Mutations in a minibinder against a Rhodopseudomonas toxin

Target, a toxin from Rhodopseudomonas: MARKFRLSEQAEADLNSIWRYIASADVRAANGQIDRLTEAMDLLAEAPLAGRARPEFGAQLRSFFLRGYTIFYVVTPGGIEIARVLHERMDIDPADFS

Starting binder: SEEEKKKAFEKLKKEYKEAMENRVKEYLKEIKSEDDKKELLKMLEEFVKLVDSFTVEDDNLEESAQDSMLKIMKRARRLLQ

In silico complex, binder last:
Amino acid sequence: MARKFRLSEQAEADLNSIWRYIASADVRAANGQIDRLTEAMDLLAEAPLAGRARPEFGAQLRSFFLRGYTIFYVVTPGGIEIARVLHERMDIDPADFS
Amino acid sequence: SEEEKKKAFEKLKKEYKEAMENRVKEYLKEIKSEDDKKELLKMLEEFVKLVDSFTVEDDNLEESAQDSMLKIMKRARRLLQ
Repeated sequence: MARKFRLSEQAEADLNSIWRYIASADVRAANGQIDRLTEAMDLLAEAPLAGRARPEFGAQLRSFFLRGYTIFYVVTPGGIEIARVLHERMDIDPADFS
Repeated sequence: SEEEKKKAFEKLKKEYKEAMENRVKEYLKEIKSEDDKKELLKMLEEFVKLVDSFTVEDDNLEESAQDSMLKIMKRARRLLQ
């Protein structure tokens, strides 16, 4: 069975916010950024250890950095679950994941 | 301390290299073309050289390594389709 990613409600909102922010200036760029992020999520589902372990933010949490954004995810039996997608300049703390 | 930072940096490099070496090994079990295997192994070799070129003063190891890992995984997926 192919491993898949699933978006949490917060990760879905994160992607929508990223899209809206970029699209205010350039819809093609917004679509491109979402495509890059979701393609990375597809690939991470098949190779979950490619991301860095981040136990300081959550016991099972891993992160993957892509072009100014960090994808936070946990490994699941069916692939991965995307917990958050945050801009690199945001301060990150454990509360962002609870 | 500076010693702890350097150890953590080298551990991160090792983890990236091991993750991609292990994943490429799995791809190679499924790839049939010897030319395609050689291509993927060359990409892995270039990835290892890239990771090894970073020092603790560099602040872009994570982004650069992960970008290169994505390229390898994308290529492998296309070779398997």

All structures and binding effects reported here were computed, and none was measured.

Trial 1. The binder was altered by Met73Ile, in its third helix, and its predicted grip on the target was loosened. Met73 had packed against target Leu43, whereas the variant could not be placed on the target with confidence. Isoleucine is also hydrophobic, but it branches next to the backbone and may have fitted this spot less well. The starting design remained the reference.

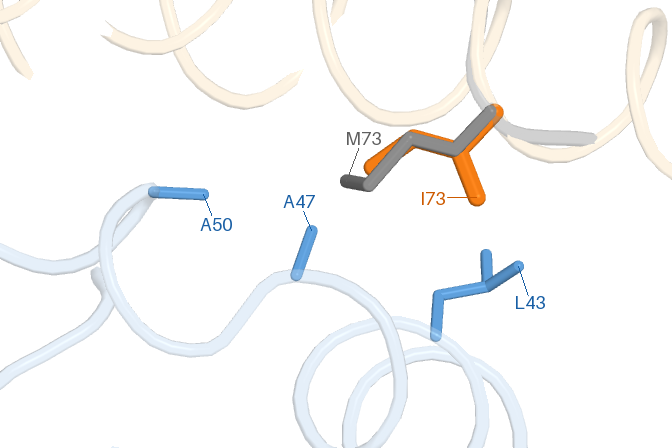
Met73Ile laid onto the earlier pose, with the old side chain in gray, the new one in orange and target Leu43, Ala47 and Ala50 in blue. Each close-up shows one of several predicted models, with close polar atoms joined by dashes; the text follows the consensus of the predictions, so the two can differ.

Trial 2. Binding was examined for the Lys74Phe variant, and the result was a predicted loss relative to the reference. Lys74, in the third helix, had lain against target Glu39 and Leu43 and formed a salt bridge with Glu39. A phenyl ring cannot pair with a carboxylate in this way, which may explain why no reliable complex emerged. Lysine was retained.

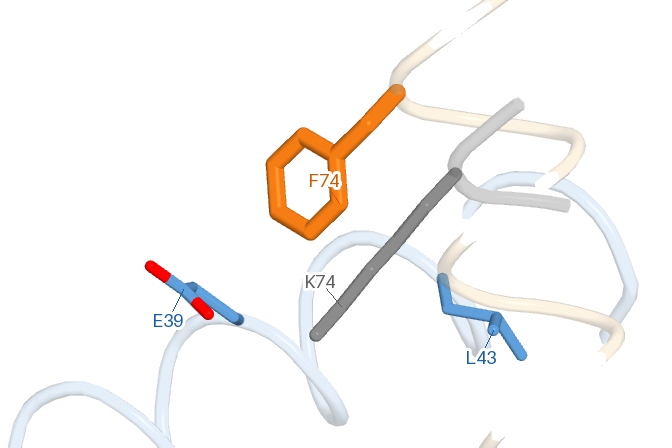
Lys74Phe with target Glu39 and Leu43.

Trial 3. When Phe54His was introduced into a binder loop, the modelled complex was tighter. Neither residue made steady contact with the target. Elsewhere, binder Glu62 began to pack against target Arg52, its salt-bridge partner. The effect of the more polar ring was presumably indirect, and the contacts did not reveal its cause. This variant became the reference.

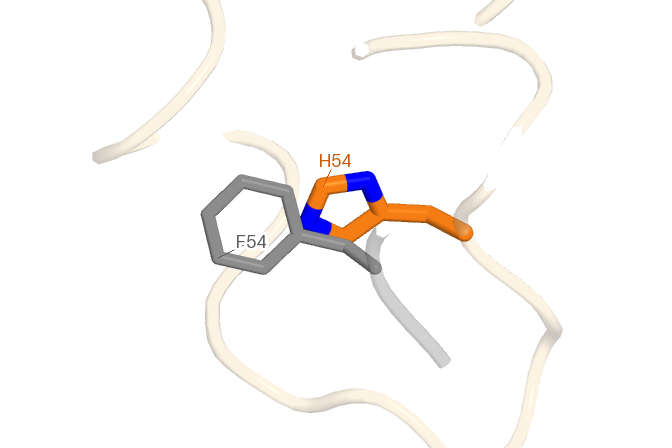
Phe54His, with no target residue near enough to be drawn.

Trial 4. Tyr16Trp, in the first helix, left the predicted grip about as it was. Tyr16 had only grazed target Ala50 and Arg52, while tryptophan packed on Ala50 and hydrogen-bonded to its backbone. Binder Gln66 also bonded to that backbone, and binder Glu15 formed a salt bridge with target Arg62, but binder Glu62 lost its packing on target Arg52. The added contacts brought no clear net benefit, and the mutation was not kept.

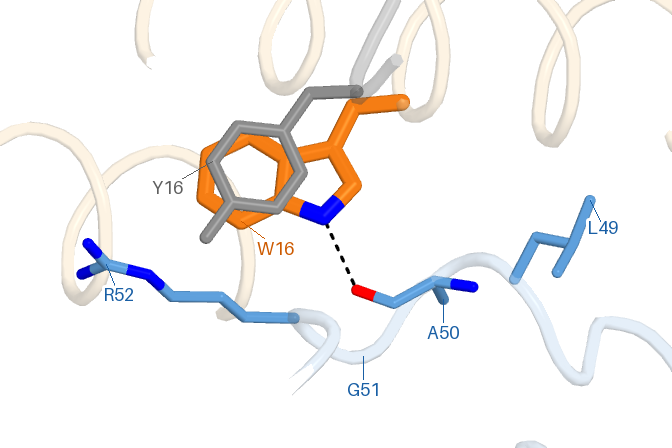
Tyr16Trp with target Leu49, Ala50, Gly51 and Arg52.

Trial 5. For the Arg77Met variant, computed binding fell far below that of the reference. Arg77, in the third helix, had formed a salt bridge with target Asp42 and packed against Leu43. Methionine offers a long nonpolar chain but no charge, and the variant had no dependable binding position. Hydrophobic contact alone appeared insufficient here, and arginine stayed.

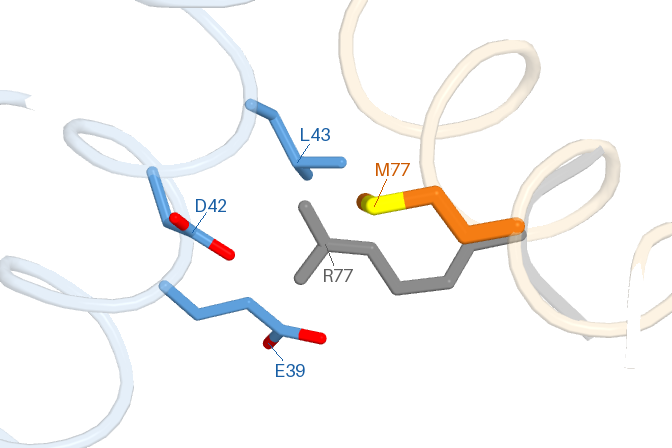
Arg77Met laid onto the earlier pose, with target Glu39, Asp42 and Leu43.

Trial 6. With Arg77Lys, the predicted complex was much weaker. The positive charge was preserved, yet the model no longer settled on an arrangement for the two proteins. This suggested that the contacts with target Asp42 and Leu43 depended on more than charge, perhaps on arginine's greater reach and its flat guanidinium group, which can donate several hydrogen bonds. The reference was unchanged.

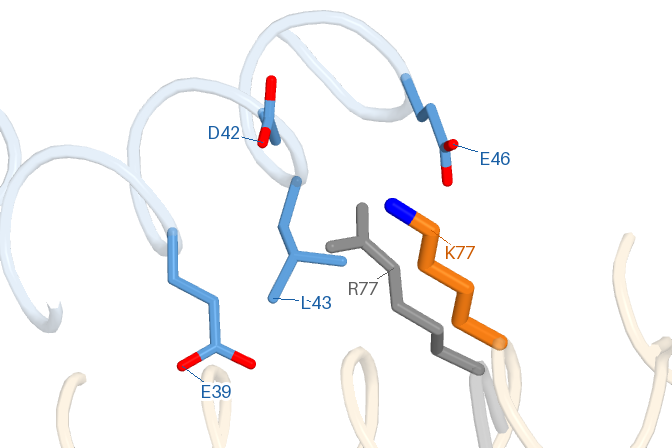
Arg77Lys with target Glu39, Asp42, Leu43 and Glu46.

Trial 7. The third helix was altered by Glu62Val, which greatly loosened the modelled grip. Glu62 had rested against target Arg52 and Phe65 and formed a salt bridge with Arg52. Valine is short, uncharged and less suited to helices, so it probably could replace neither the reach nor the charge. The variant's placement was uncertain, and it was discarded.

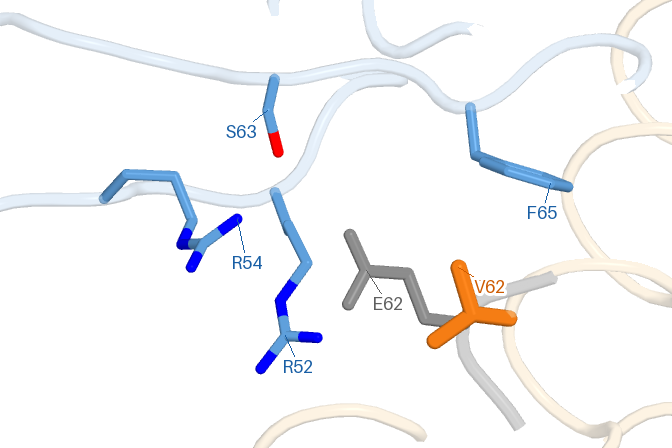
Glu62Val with target Arg52, Arg54, Ser63 and Phe65.

Trial 8. The Met73Phe variant showed a large predicted loss of binding. In place of methionine's contact with target Leu43, no trustworthy interface was obtained. The rigid aromatic ring may have been too bulky to lie against the target helix. As with isoleucine, being hydrophobic was not enough, and the mutation was dropped.

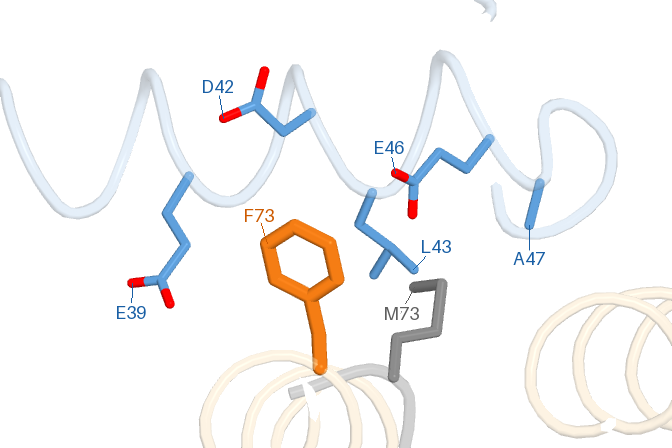
Met73Phe with target Glu39, Asp42, Leu43, Glu46 and Ala47.

Trial 9. When Met73Leu was introduced, the computed complex was tighter. Leucine kept the contact with target Leu43 and added one with Ala47. It branches farther from the backbone than isoleucine and is smaller than phenylalanine, so its shape probably suited this nonpolar patch. The gain came although binder Lys74 stopped packing on target Glu39 and binder Arg23 lay near the like-charged target Arg3. The variant, carrying His54 and Leu73, became the reference.

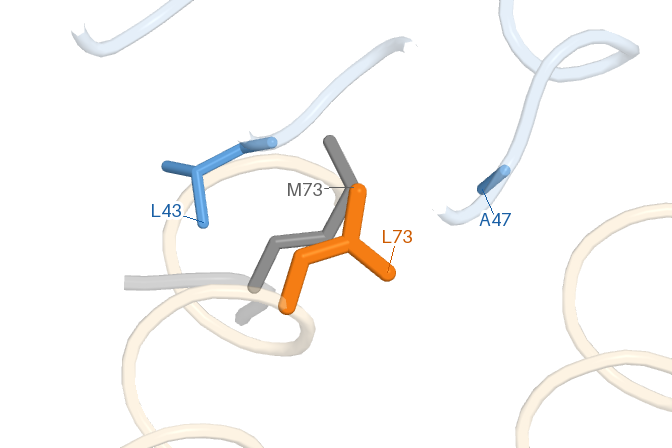
Met73Leu with target Leu43 and Ala47.

Trial 10. The binder was altered by Leu70His, and its predicted hold on the target was sharply reduced. Leu70, in the third helix, had packed against target Ala40, Leu43 and Phe64, a hydrophobic cluster spanning a helix and a strand. A polar imidazole would probably lack hydrogen-bond partners there. The variant yielded no credible docked structure and was set aside.

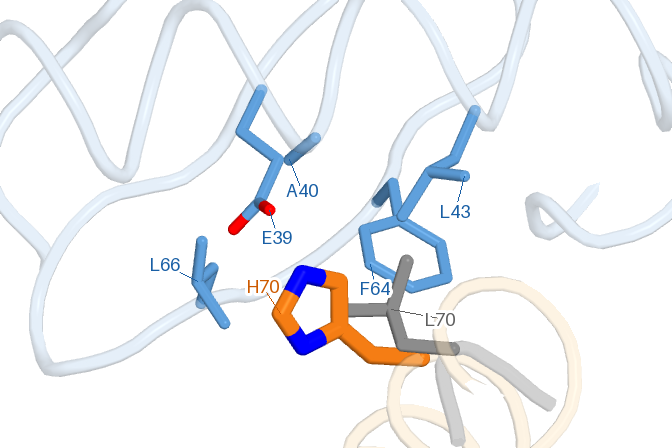
Leu70His with target Glu39, Ala40, Leu43, Phe64 and Leu66.

Trial 11. Binding was computed for Glu63Asp, and the result was a large loss against the reference. Glu63, in the third helix, had packed on target Phe65, while the variant's position could not be resolved. Aspartate keeps the charge but is shorter by a methylene group and less favorable in a helix, and either difference could have mattered. Glutamate was kept.

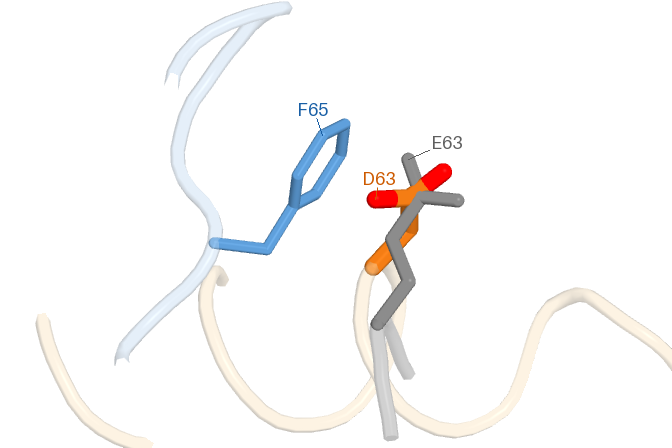
Glu63Asp with target Phe65.

Trial 12. Once Met69Lys was introduced, the modelled complex was far weaker. Met69, also in the third helix, had lain against Ala50 of the target. Lysine is similarly long and flexible, but it would bring a charge to this nonpolar contact, probably at a cost in lost hydration. No well-defined complex was found, and the reference stood.

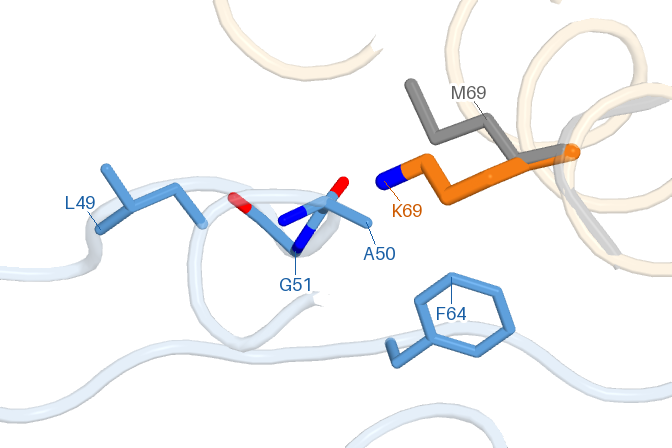
Met69Lys laid onto the earlier pose, with target Leu49, Ala50, Gly51 and Phe64.

Trial 13. Leu70Lys greatly loosened the binder's predicted grip. Leucine's packing on target Ala40, Leu43 and Phe64 gave way to an uncertain binding mode. Together with the histidine result, this suggested that the cluster tolerated polar groups poorly, whether on a ring or at the end of a flexible chain. Leucine was retained.

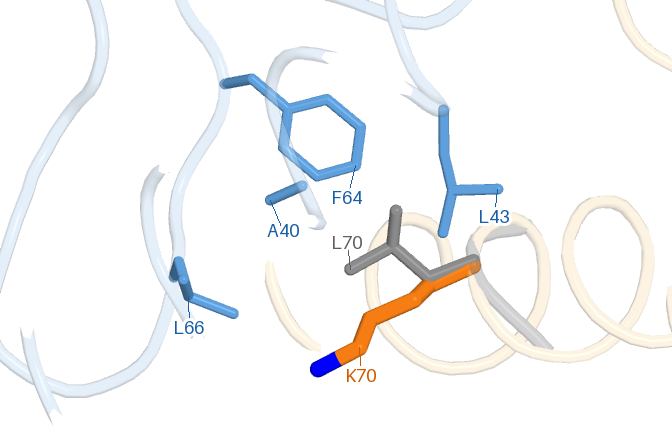
Leu70Lys laid onto the earlier pose, with target Ala40, Leu43, Phe64 and Leu66.

Trial 14. For Ala19Pro, predicted binding was far below that of the reference. Ala19, in the first helix, had packed against target Leu49. Proline lacks the backbone amide hydrogen that a helix needs, so it may have distorted the binder as well as disturbing this close contact. The variant was not reliably docked and was not carried forward.

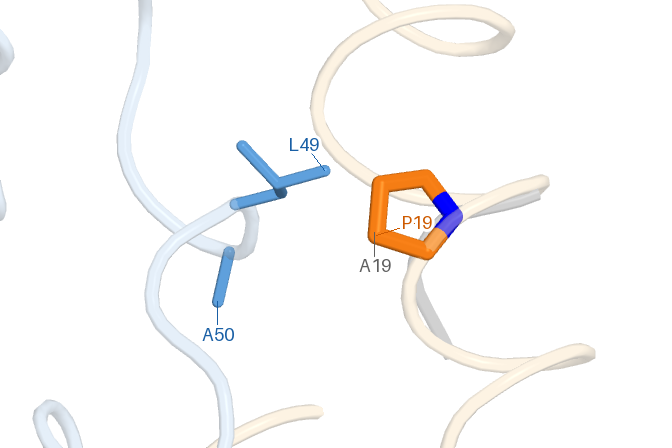
Ala19Pro laid onto the earlier pose, with target Leu49 and Ala50.

Trial 15. When Tyr16Phe was introduced, the predicted complex was much tighter. Tyrosine had made only glancing contact with target Ala50 and Arg52, whereas phenylalanine packed against Arg52. Removing the hydroxyl may have let the ring settle against the arginine in a way that tryptophan had not. Binder Gln66 also gained a hydrogen bond to the backbone of target Ala50, although that bond had appeared with tryptophan without a net gain. Phe16 joined His54 and Leu73 in the new reference.

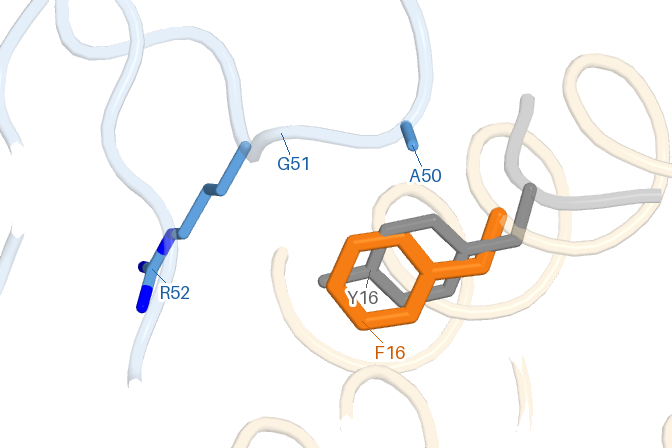
Tyr16Phe with target Ala50, Gly51 and Arg52.

Trial 16. The binder was altered by Gln66Glu, and its computed grip was much loosened. Gln66, in the third helix, had hydrogen-bonded to the backbone of target Ala50 and Phe65 and packed on Phe64. Glutamate has nearly the same shape, but its charged side chain cannot donate a hydrogen bond to a backbone carbonyl. That probably explained why no convincing complex formed in the model. Glutamine stayed.

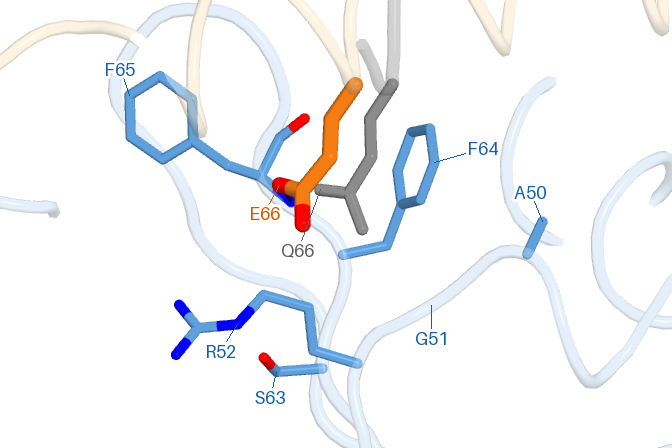
Gln66Glu with target Ala50, Gly51, Arg52, Ser63, Phe64 and Phe65.

Trial 17. Examination of Ala19Ser gave a large predicted loss of binding. Alanine's methyl group had touched target Leu49, and with serine the binder's location became doubtful. The hydroxyl would put a polar group against leucine, and serine, like proline though far less severely, is a poorer helix former than alanine. The reference was retained.

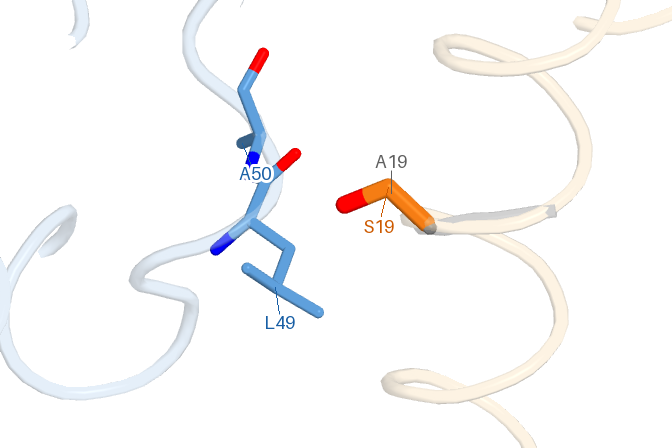
Ala19Ser laid onto the earlier pose, with target Leu49 and Ala50.

Trial 18. With Arg77Tyr, the modelled complex was much weaker. Tyrosine can pack and donate a hydrogen bond, but it cannot reproduce arginine's salt bridge to target Asp42, and its ring may have fitted poorly beside Leu43. No stable placement was predicted, and the mutation was rejected.

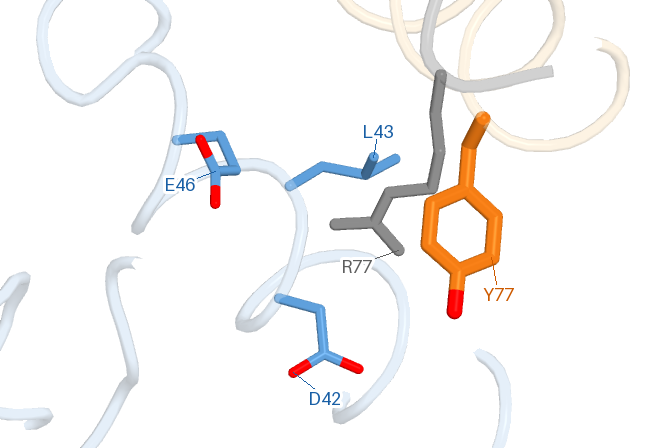
Arg77Tyr with target Asp42, Leu43 and Glu46.

Trial 19. The Arg77Asn mutation greatly loosened the predicted grip and left the interface undefined. Asparagine is neutral and probably too short to span arginine's contacts with target Asp42 and Leu43. All the replacements tried here were consistent with a need for both reach and a guanidinium group. The reference again stood.

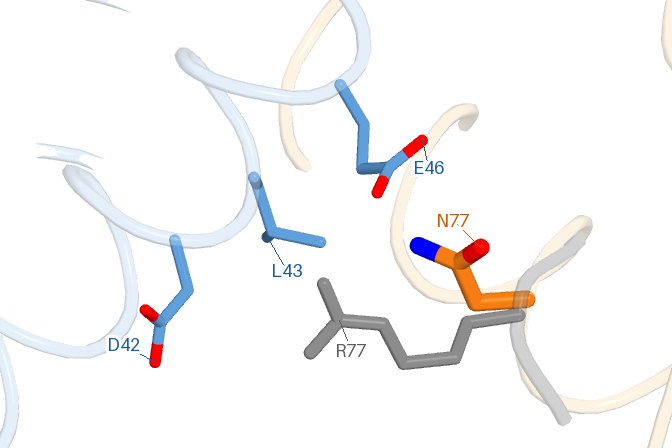
Arg77Asn with target Asp42, Leu43 and Glu46.

The best design was the reference established in trial 15, carrying Tyr16Phe, Phe54His and Met73Leu. It had a confidently modelled interface and was predicted to bind far better than the starting design.

Final binder: SEEEKKKAFEKLKKEFKEAMENRVKEYLKEIKSEDDKKELLKMLEEFVKLVDSHTVEDDNLEESAQDSMLKILKRARRLLQ

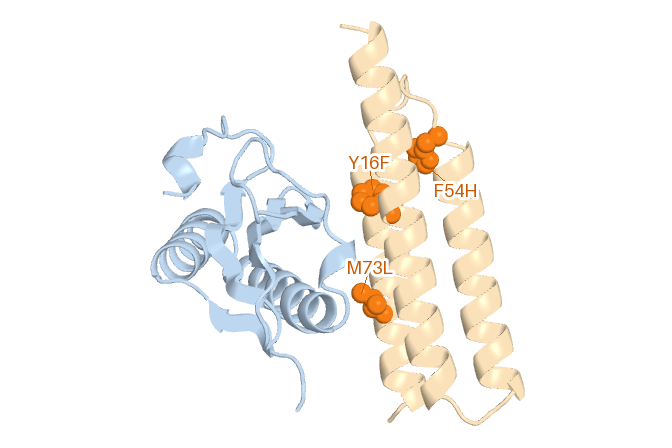
The final complex, with the target in pale blue, the binder in pale orange and the side chains that differ from the start as orange spheres.

The predictions favored a binder whose third helix covered the target's nonpolar surface with aliphatic side chains: Leu70 against target Ala40, Leu43 and Phe64, Leu73 against Leu43 and Ala47, and Met69 against Ala50. Around these, they favored the charge pairs of binder Lys74 with target Glu39, Arg77 with Asp42, and Glu62 with Arg52. A neutral amide at binder position 66 suited the target backbone at Ala50 and Phe65, and glutamate at 63 suited the Phe65 side chain.

In the binder's first helix, the predictions favored alanine at 19 against target Leu49 and phenylalanine at 16 against Arg52. Binder Leu12 also packed on Arg52, and Arg23 paired with target Glu46, but neither was varied. Histidine was preferred to phenylalanine at binder position 54, without steady target contact.

The predictions disfavored polar or charged replacements at binder positions 19, 69 and 70, proline at 19, isoleucine or phenylalanine at 73, and removal of the charge at 62, 74 or 77. Even the conservative mutations Arg77Lys, Glu63Asp and Gln66Glu caused large predicted losses, suggesting that this target called for the right side-chain length and hydrogen-bonding pattern as well as the right charge.